Designing a minibinder against a NUMOD4 domain-containing protein

The target is a NUMOD4 domain-containing protein from Thermoactinomyces, possibly a single domain of it. Its site spans strands and loops rich in arginine, lysine and aromatic residues.

Target sequence: MIDRQLLERWEPVKGYEGLYSISNYGRIRREQRVIINIRGNRQVIPEKILRPYYRRGWGKQITLRDRNGKVRTHLVDVLYRKHF

Starting binder, 63 residues: MKRLKRMFEEFQEKAYMKRAHEADLAFIDFLRRNGMTAEAEEFERDMPPPSEYEGYDDYYYNQ

The two are predicted to dock like this:
């Protein structure tokens, strides 16, 4: 029997609510949402499990974009500890 | 190493960049302007290839 504590749970990333979620397995998910693009048309942004990248000596990193379009690169371990 | 990571985090809080690769390049320029040439070279050496940035959040590039 699989322990319920082993099931993947998702929390909104603090500061990125509605945009990204983080799981107890350390995965980062971009949430599906609908925007009006620069041409004035509806565009669906699909859900996607983001792929972190390694920077030697720094560890696993992921870059997130806030509602204003500003990017920030986060250490995944630091981000995880803020939520779990 | 802790110092450079903290400087990068603080730099990102002040900078407004829409592309992660450009943000990394801007940080390298910041380090060089402050006389931290060895740190800039280390950071640049450890950067992922540009293609790693492109698949990261591809929504912005499709507009």
């Amino acid at each position: 029997m699989i322990d319920r504590q082993l099931l993947e749970r998702w929390e909104p990333v603090k500061g990125y609510e509605g945009l990204y979620s983080i799981s107890n397995y350390g995965r980062i998910r971009r949430e599906q949402r609908v925007i009006i693009n620069i041409r004035g048309n509806r565009q669906v942004i699909p859900e996607k499990i983001l792929r972190p990248y390694y920077r030697r000596g720094w560890g696993k990193q992921i870059t997130l974009r806030d509602r204003n379009g500003k990017v920030r690169t986060h250490l995944v371990d630091v981000l995880y500890r803020k939520h779990f | 190493m802790k110092r450079l990571k903290r400087m990068f985090e603080e730099f990102q809080e002040k900078a407004y960049m829409k592309r992660a690769h450009e943000a990394d390049l801007a940080f390298i320029d910041f380090l060089r302007r402050n006389g931290m040439t060895a740190e800039a070279e280390e950071f640049e050496r450890d950067m992922p290839p540009p293609s790693e940035y492109e698949g990261y959040d591809d929504y912005y590039y499709n507009q």

Nothing here is measured: the structures and all effects on binding are a model's predictions. Each candidate carries mutations in the binder and is compared with the baseline, the best design so far.

Q: Suppose Leu4 to Ala and Gln12 to Asn are introduced. What happens to predicted binding?

A: It probably weakens. In the first helix, Leu4 rests against target Trp58, while Gln12 lies along target Arg72 and Thr73 and hydrogen-bonds to Lys70 and Thr73. The candidate has no reliable pose. Both replacements are shorter and may fall short of their partners.

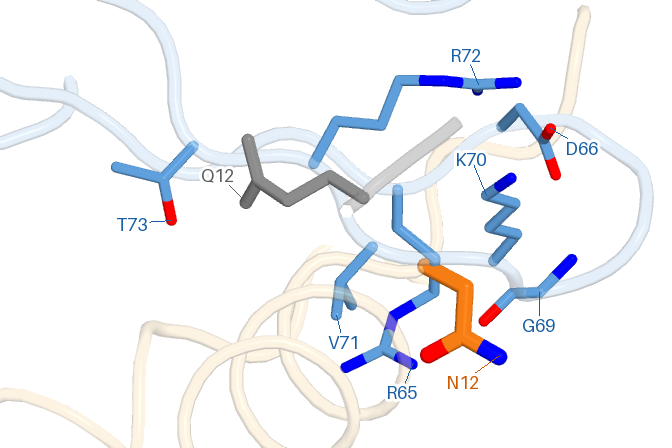
Gln12 to Asn on the baseline pose near target Lys70, Arg72 and Thr73, with the old side chain gray, the new orange and target residues blue. Each close-up shows one of several predicted models, with close polar atoms joined by dashes; some don't hold up in repeat predictions, and the text doesn't count them.

Q: Assess how Lys14 to Arg with Lys18 to Tyr affects binding.

A: Predicted binding is stable, so the baseline stays. Position 14 only grazes target Lys70 either way. Loop residue 18 keeps its backbone hydrogen bond to target Arg65 and adds packing on Gly69. Elsewhere, gains at target Arg55 and Arg56 may offset binder Asp57 losing its partners.

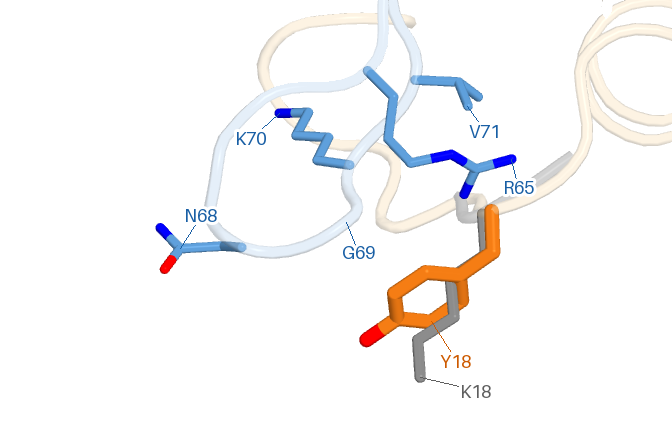
Lys18 to Tyr beside target Arg65 and Gly69.

Q: Would you tell me whether the Asp57 to Arg variant is predicted to bind more tightly or more loosely?

A: More loosely, the model predicts, and its placement is uncertain. Asp57, in the binder's tail, hydrogen-bonds to target Tyr20 and forms a salt bridge with Arg30. The previous candidate loses those contacts without net cost, so the trouble may be placing a positive charge beside Arg30.

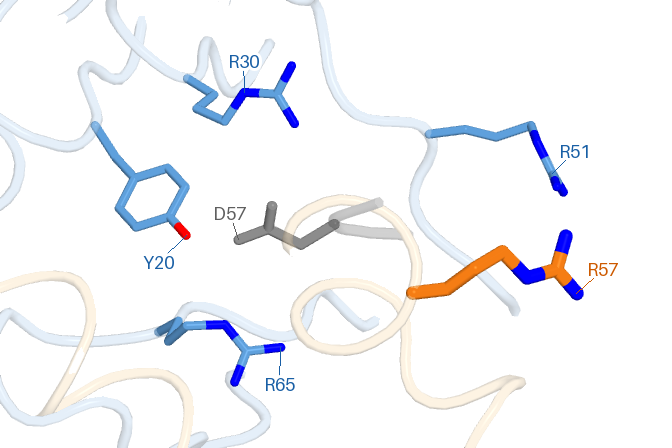
Asp57 to Arg on the baseline pose near target Tyr20 and Arg30.

Q: Does Glu13 to Asp represent an improvement?

A: Yes, a large predicted improvement, and this becomes the baseline. The shorter acid keeps the first helix's salt bridge to target Arg72 but gives up a backbone hydrogen bond to Lys70. The binder shifts: Glu9 also pairs with target Arg72, and Phe43's backbone bonds to target Arg55. Shortening the side chain plausibly lets the helix seat better.

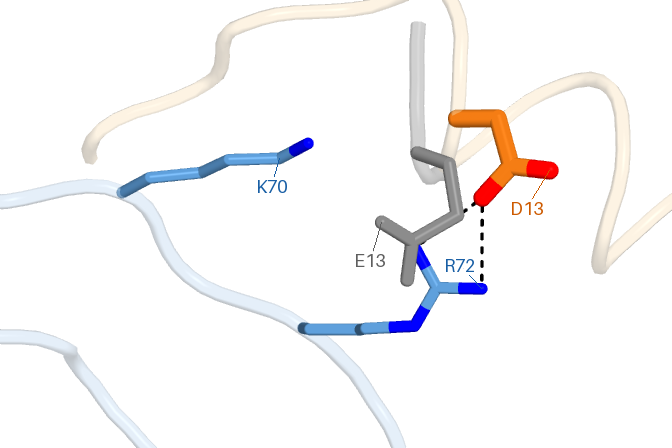
Glu13 to Asp with target Lys70 and Arg72.

Q: Relative to the baseline, would Met17 to Glu with Glu54 to Gln be expected to raise or lower predicted binding?

A: Lower it greatly, most likely. Loop residue 17 loses its backbone hydrogen bond with target Val71. In the tail, Glu54 engages target Tyr20 and Arg30, whereas neutral Gln54 merely brushes Leu50 and Arg51. Either loss could matter.

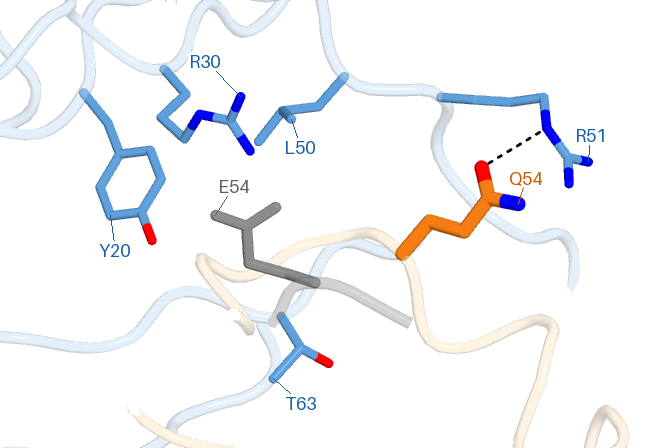
Glu54 to Gln among target Tyr20, Arg30, Leu50 and Arg51.

Q: Characterise the effect of Asp46 to Tyr.

A: Unfavourable: predicted binding suffers. Asp46, in the third helix, forms a salt bridge with target Arg56 and hydrogen-bonds to its backbone. Tyrosine still lies against target Arg55 and Arg56, but those polar links vanish and the pose moves. Packing alone seems a poor substitute for charge pairing here.

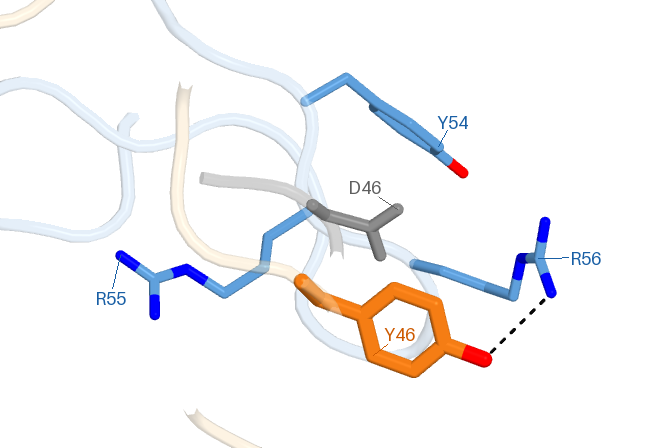
Asp46 to Tyr beside target Arg55 and Arg56.

Q: Suppose Ala23 to Ile and Glu54 to Gln are introduced. What happens to predicted binding?

A: It likely improves greatly, giving a new baseline. In the second helix, Ile23 packs against target Val71, which alanine hardly reaches. As the pose shifts, Gln54 leaves target Tyr20 and Arg30 for Tyr53, Ile62 and Thr63, hydrogen-bonding to the Thr63 backbone. The hydrophobic fit is attractive, but neither mutation is isolated, and Gln54's earlier showing suggests its value depends on context.

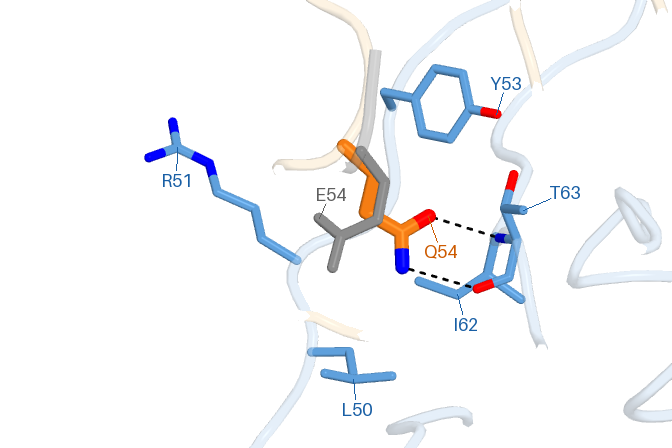
Glu54 to Gln near target Tyr53, Ile62 and Thr63, with the old binder laid onto the new pose.

Q: Assess how Glu9 to Ser with Tyr16 to Arg affects binding.

A: Predicted binding suffers badly, and no dependable pose emerges. Serine cannot replace Glu9's salt bridge to target Arg72. Loop residue Tyr16 has no lasting target contact, but arginine there adds positive charge near a basic surface. Either could be responsible.

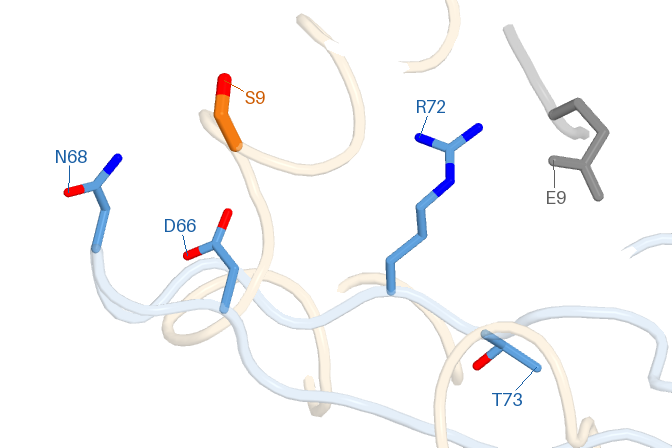
Glu9 to Ser on the baseline pose near target Arg72 and Thr73.

Q: Would you tell me whether Tyr16 to Arg alone is predicted to bind more tightly or more loosely?

A: Much more loosely, by prediction, again without a trustworthy pose. This mutation suffices for a large loss in the present baseline. Since Tyr16 holds no steady contact, lost contacts do not explain it; charge or loop shape might.

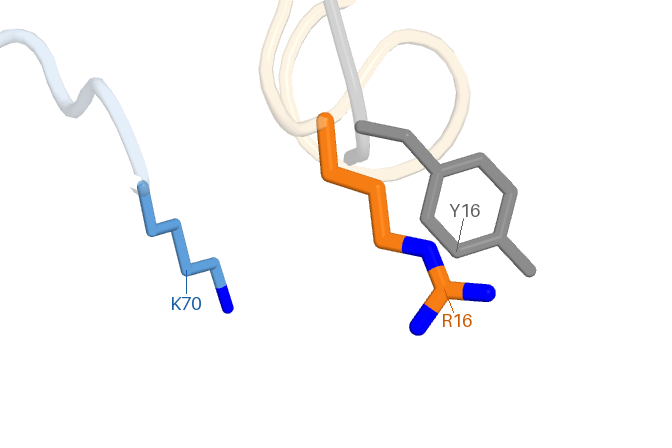
Tyr16 to Arg near target Lys70.

Q: Does Ala15 to His with Tyr16 to Arg represent an improvement?

A: No, a large predicted regression. Loop residue 15 loses its backbone hydrogen bond to target Lys70, and Arg16 sits near that lysine's like charge. The binder shifts and Gln12 also lets go of Lys70. Repulsion is plausible in this loop arrangement.

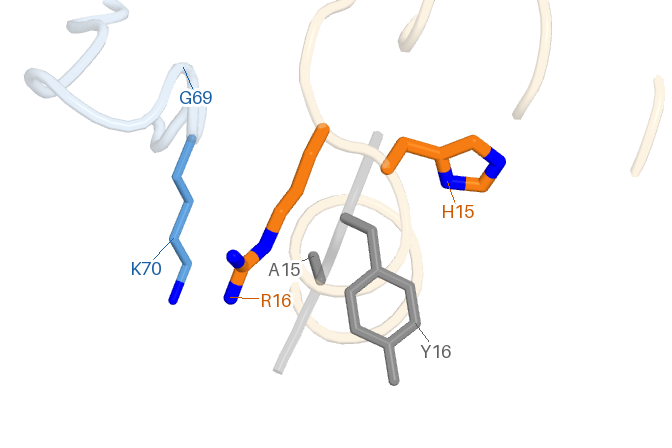
Tyr16 to Arg and Ala15 to His near target Gly69 and Lys70.

Q: Relative to the baseline, would Lys5 to Arg with Met17 to Phe raise or lower predicted binding?

A: Lower it, most likely. Arg5 leans on target Trp58 as lysine does, and Phe17 restores the backbone hydrogen bond with target Val71. The local contacts do not explain the decline, though binder Asp46 and Asp57 lose backbone bonds to target Arg56 and Arg30, respectively.

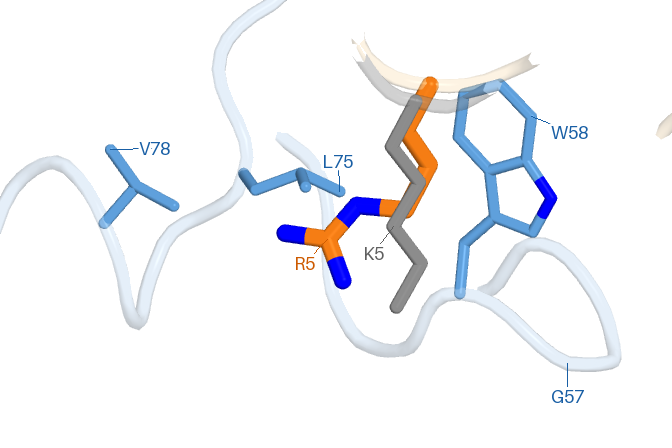
Lys5 to Arg beside target Gly57 and Trp58.

Q: Characterise the effect of Asp13 to Glu with Tyr60 to Asp.

A: Very unfavourable in the prediction, with no settled pose. Asp13 now engages both target Lys70 and Arg72, and tail residue Tyr60 lies against target Arg65. The candidate undoes the earlier shortening and removes an aromatic ring, so the cause is ambiguous.

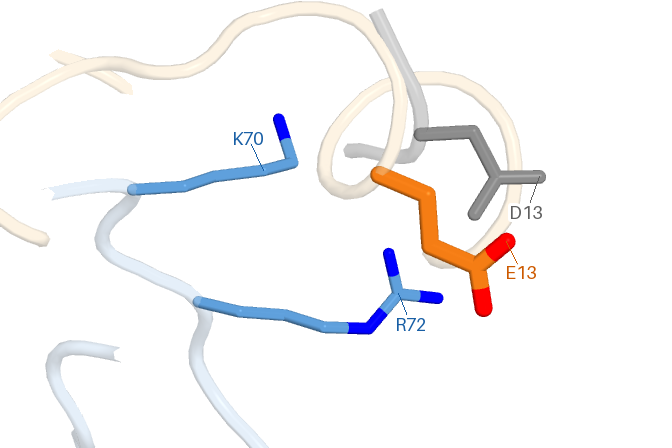
Asp13 to Glu on the baseline pose with target Lys70 and Arg72.

Q: Suppose Ala15 to His is introduced alone. What happens to predicted binding?

A: It probably weakens. Alanine's backbone hydrogen bond to target Lys70 gives way to a glancing contact, and the tail loses backbone bonds to target Arg30. Although binder Tyr16 and Met17 gain contacts, the larger side chain may disturb the loop's fit.

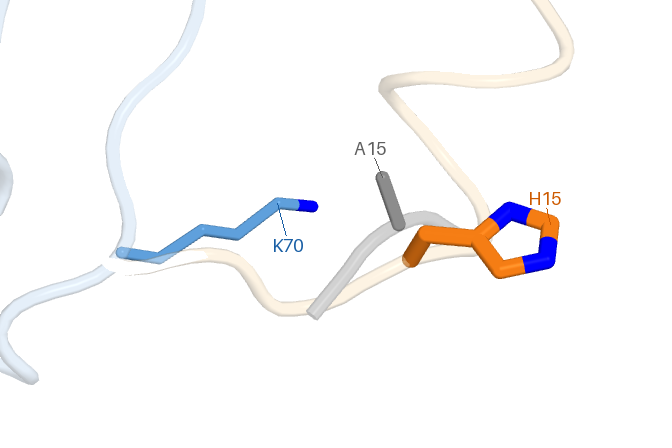
Ala15 to His beside target Lys70.

Q: Assess how Asp13 to Glu with Tyr61 to Trp affects binding.

A: Predicted binding suffers severely, leaving the pose unresolved. Tyr61 packs against target Ile45, where tryptophan may be too bulky. Glu13 could also unsettle the contacts with target Lys70 and Arg72. Both candidates restoring glutamate fare badly, consistent with a preference for aspartate, though neither isolates it.

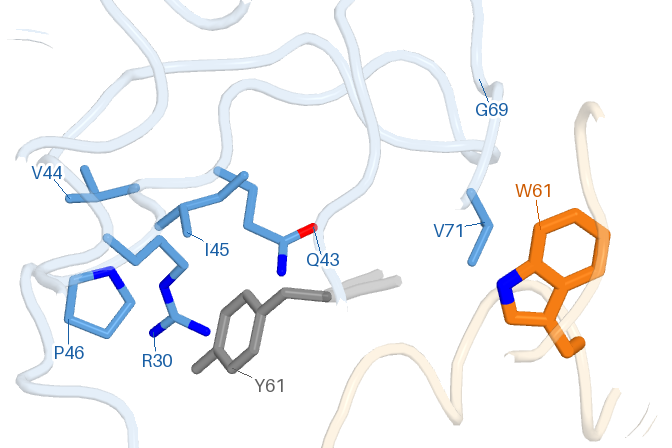
Tyr61 to Trp on the baseline pose near target Arg30 and Ile45.

Q: Would you tell me whether Tyr16 to Arg with Arg19 to Gly is predicted to bind more tightly or more loosely?

A: More tightly, the model predicts, and both enter the baseline. Neither original loop residue has a steady contact, and the replacements only skim the target, Arg16 at Asn68 to Lys70 and Gly19 at Val71. The gains lie elsewhere: binder Ala20, Asp57 and Tyr61 meet target Tyr53, Lys48 and Arg30, respectively. Gly19 turns Arg16's large loss into a net gain, perhaps by freeing the loop or cancelling the added charge. Gly19 alone is untested.

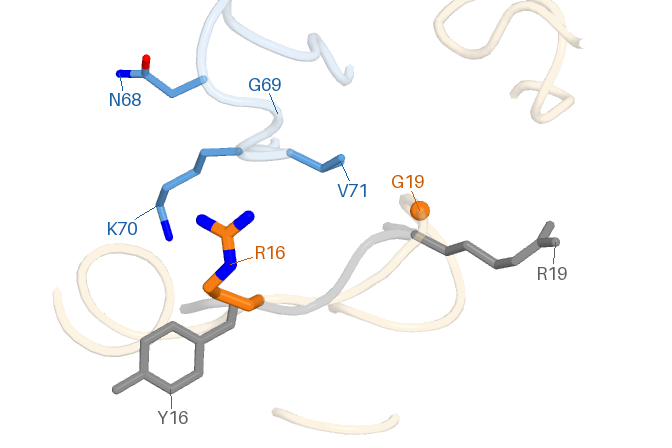
Tyr16 to Arg and Arg19 to Gly near target Asn68, Gly69, Lys70 and Val71.

Q: Does Gln12 to Arg with Phe43 to Leu represent an improvement?

A: No, a large predicted regression, with no convincing pose. Gln12 lies along target Lys70, Arg72 and Thr73, where arginine risks repulsion. Phe43, in the third helix, packs against target Arg55 and Trp58, which leucine may cover less well. Their separate costs are unknown.

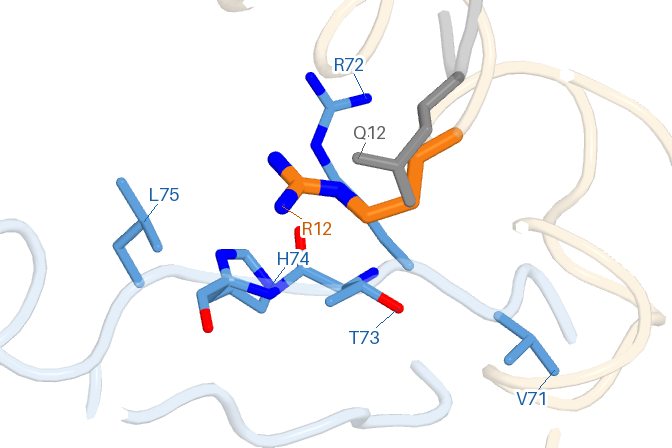
Gln12 to Arg on the baseline pose near target Arg72 and Thr73.

Q: Relative to the baseline, would Asp58 to Glu raise or lower predicted binding?

A: Lower it, most likely. The tail keeps its salt bridge to target Lys48 but loses this residue's packing on Leu50 and backbone hydrogen bond to Arg30. The charge is unchanged, so the extra length probably spoils the fit.

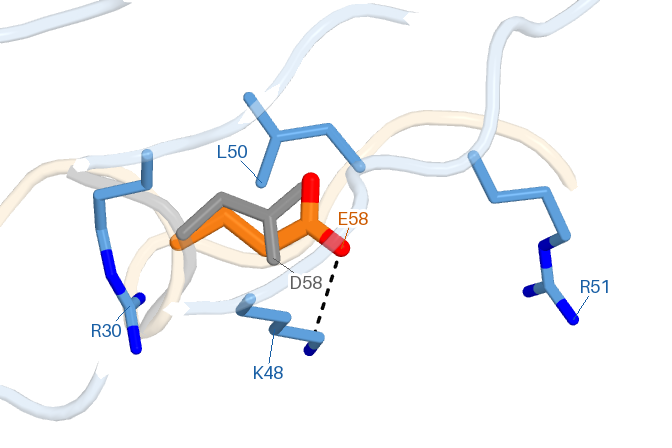
Asp58 to Glu among target Arg30, Lys48 and Leu50.

Q: Characterise the effect of Tyr53 to Asn.

A: Strongly unfavourable for predicted binding. The binder's Tyr53, in its tail, packs against the target's own Tyr53; the small, polar asparagine makes no lasting contact. The pose shifts, and binder Ala20 and Gln54 also leave that target ring, suggesting the aromatic pair organises this patch.

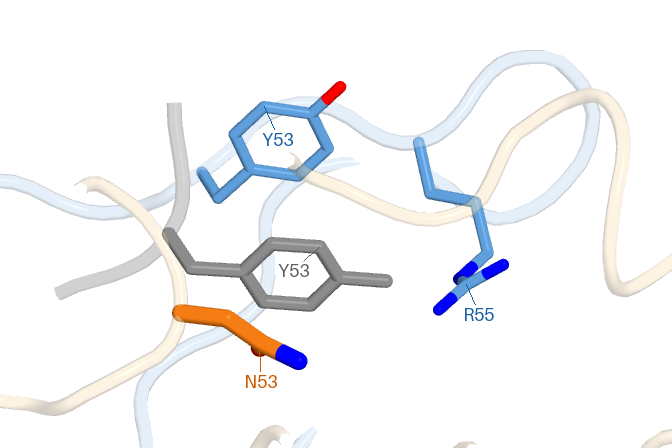
Binder Tyr53 to Asn near target Tyr53 and Arg55.

The best design carries Glu13 to Asp, Tyr16 to Arg, Arg19 to Gly, Ala23 to Ile and Glu54 to Gln. It is predicted to bind far better than the start, with a confidently modelled interface.

Final sequence: MKRLKRMFEEFQDKARMKGAHEIDLAFIDFLRRNGMTAEAEEFERDMPPPSEYQGYDDYYYNQ

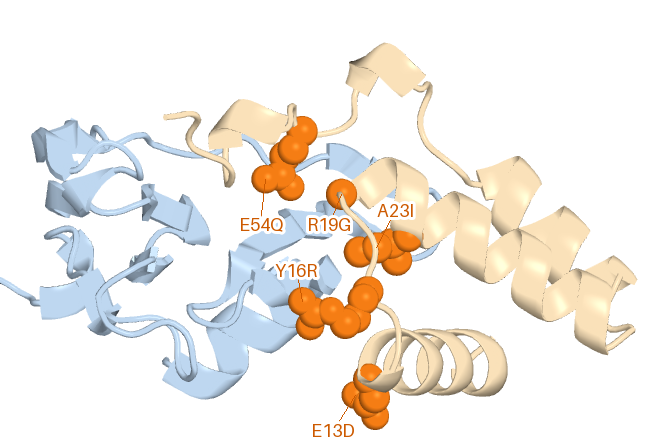
The final complex, with the target pale blue, the binder pale orange and side chains that differ from the start as orange spheres.

The predictions favour a binder that meets this target's positive charges with well-placed acids: Asp13 at target Arg72, Asp46 at Arg56 and Asp58 at Lys48. Length matters, with aspartate beating glutamate at both 13 and 58. Binder Glu9, Asp24 and Asp57 add salt bridges to target Arg72, Arg55 and Lys48, respectively.

They also favour an aromatic ring at binder position 53 against target Tyr53, and small Ala15 near target Lys70. With less direct evidence, they support keeping Leu4, Phe8 and Phe43 around target Trp58, Gln12 along target Thr73, and the tail's Tyr60 and Tyr61 on target Arg65 and Ile45. Hydrophobic Ile23 on target Val71 and polar Gln54 at target Thr63 are supported as a pair.

The models argue against tyrosine at binder position 46, arginine at 57, asparagine at 53, histidine at 15, and Arg16 unless Gly19 accompanies it.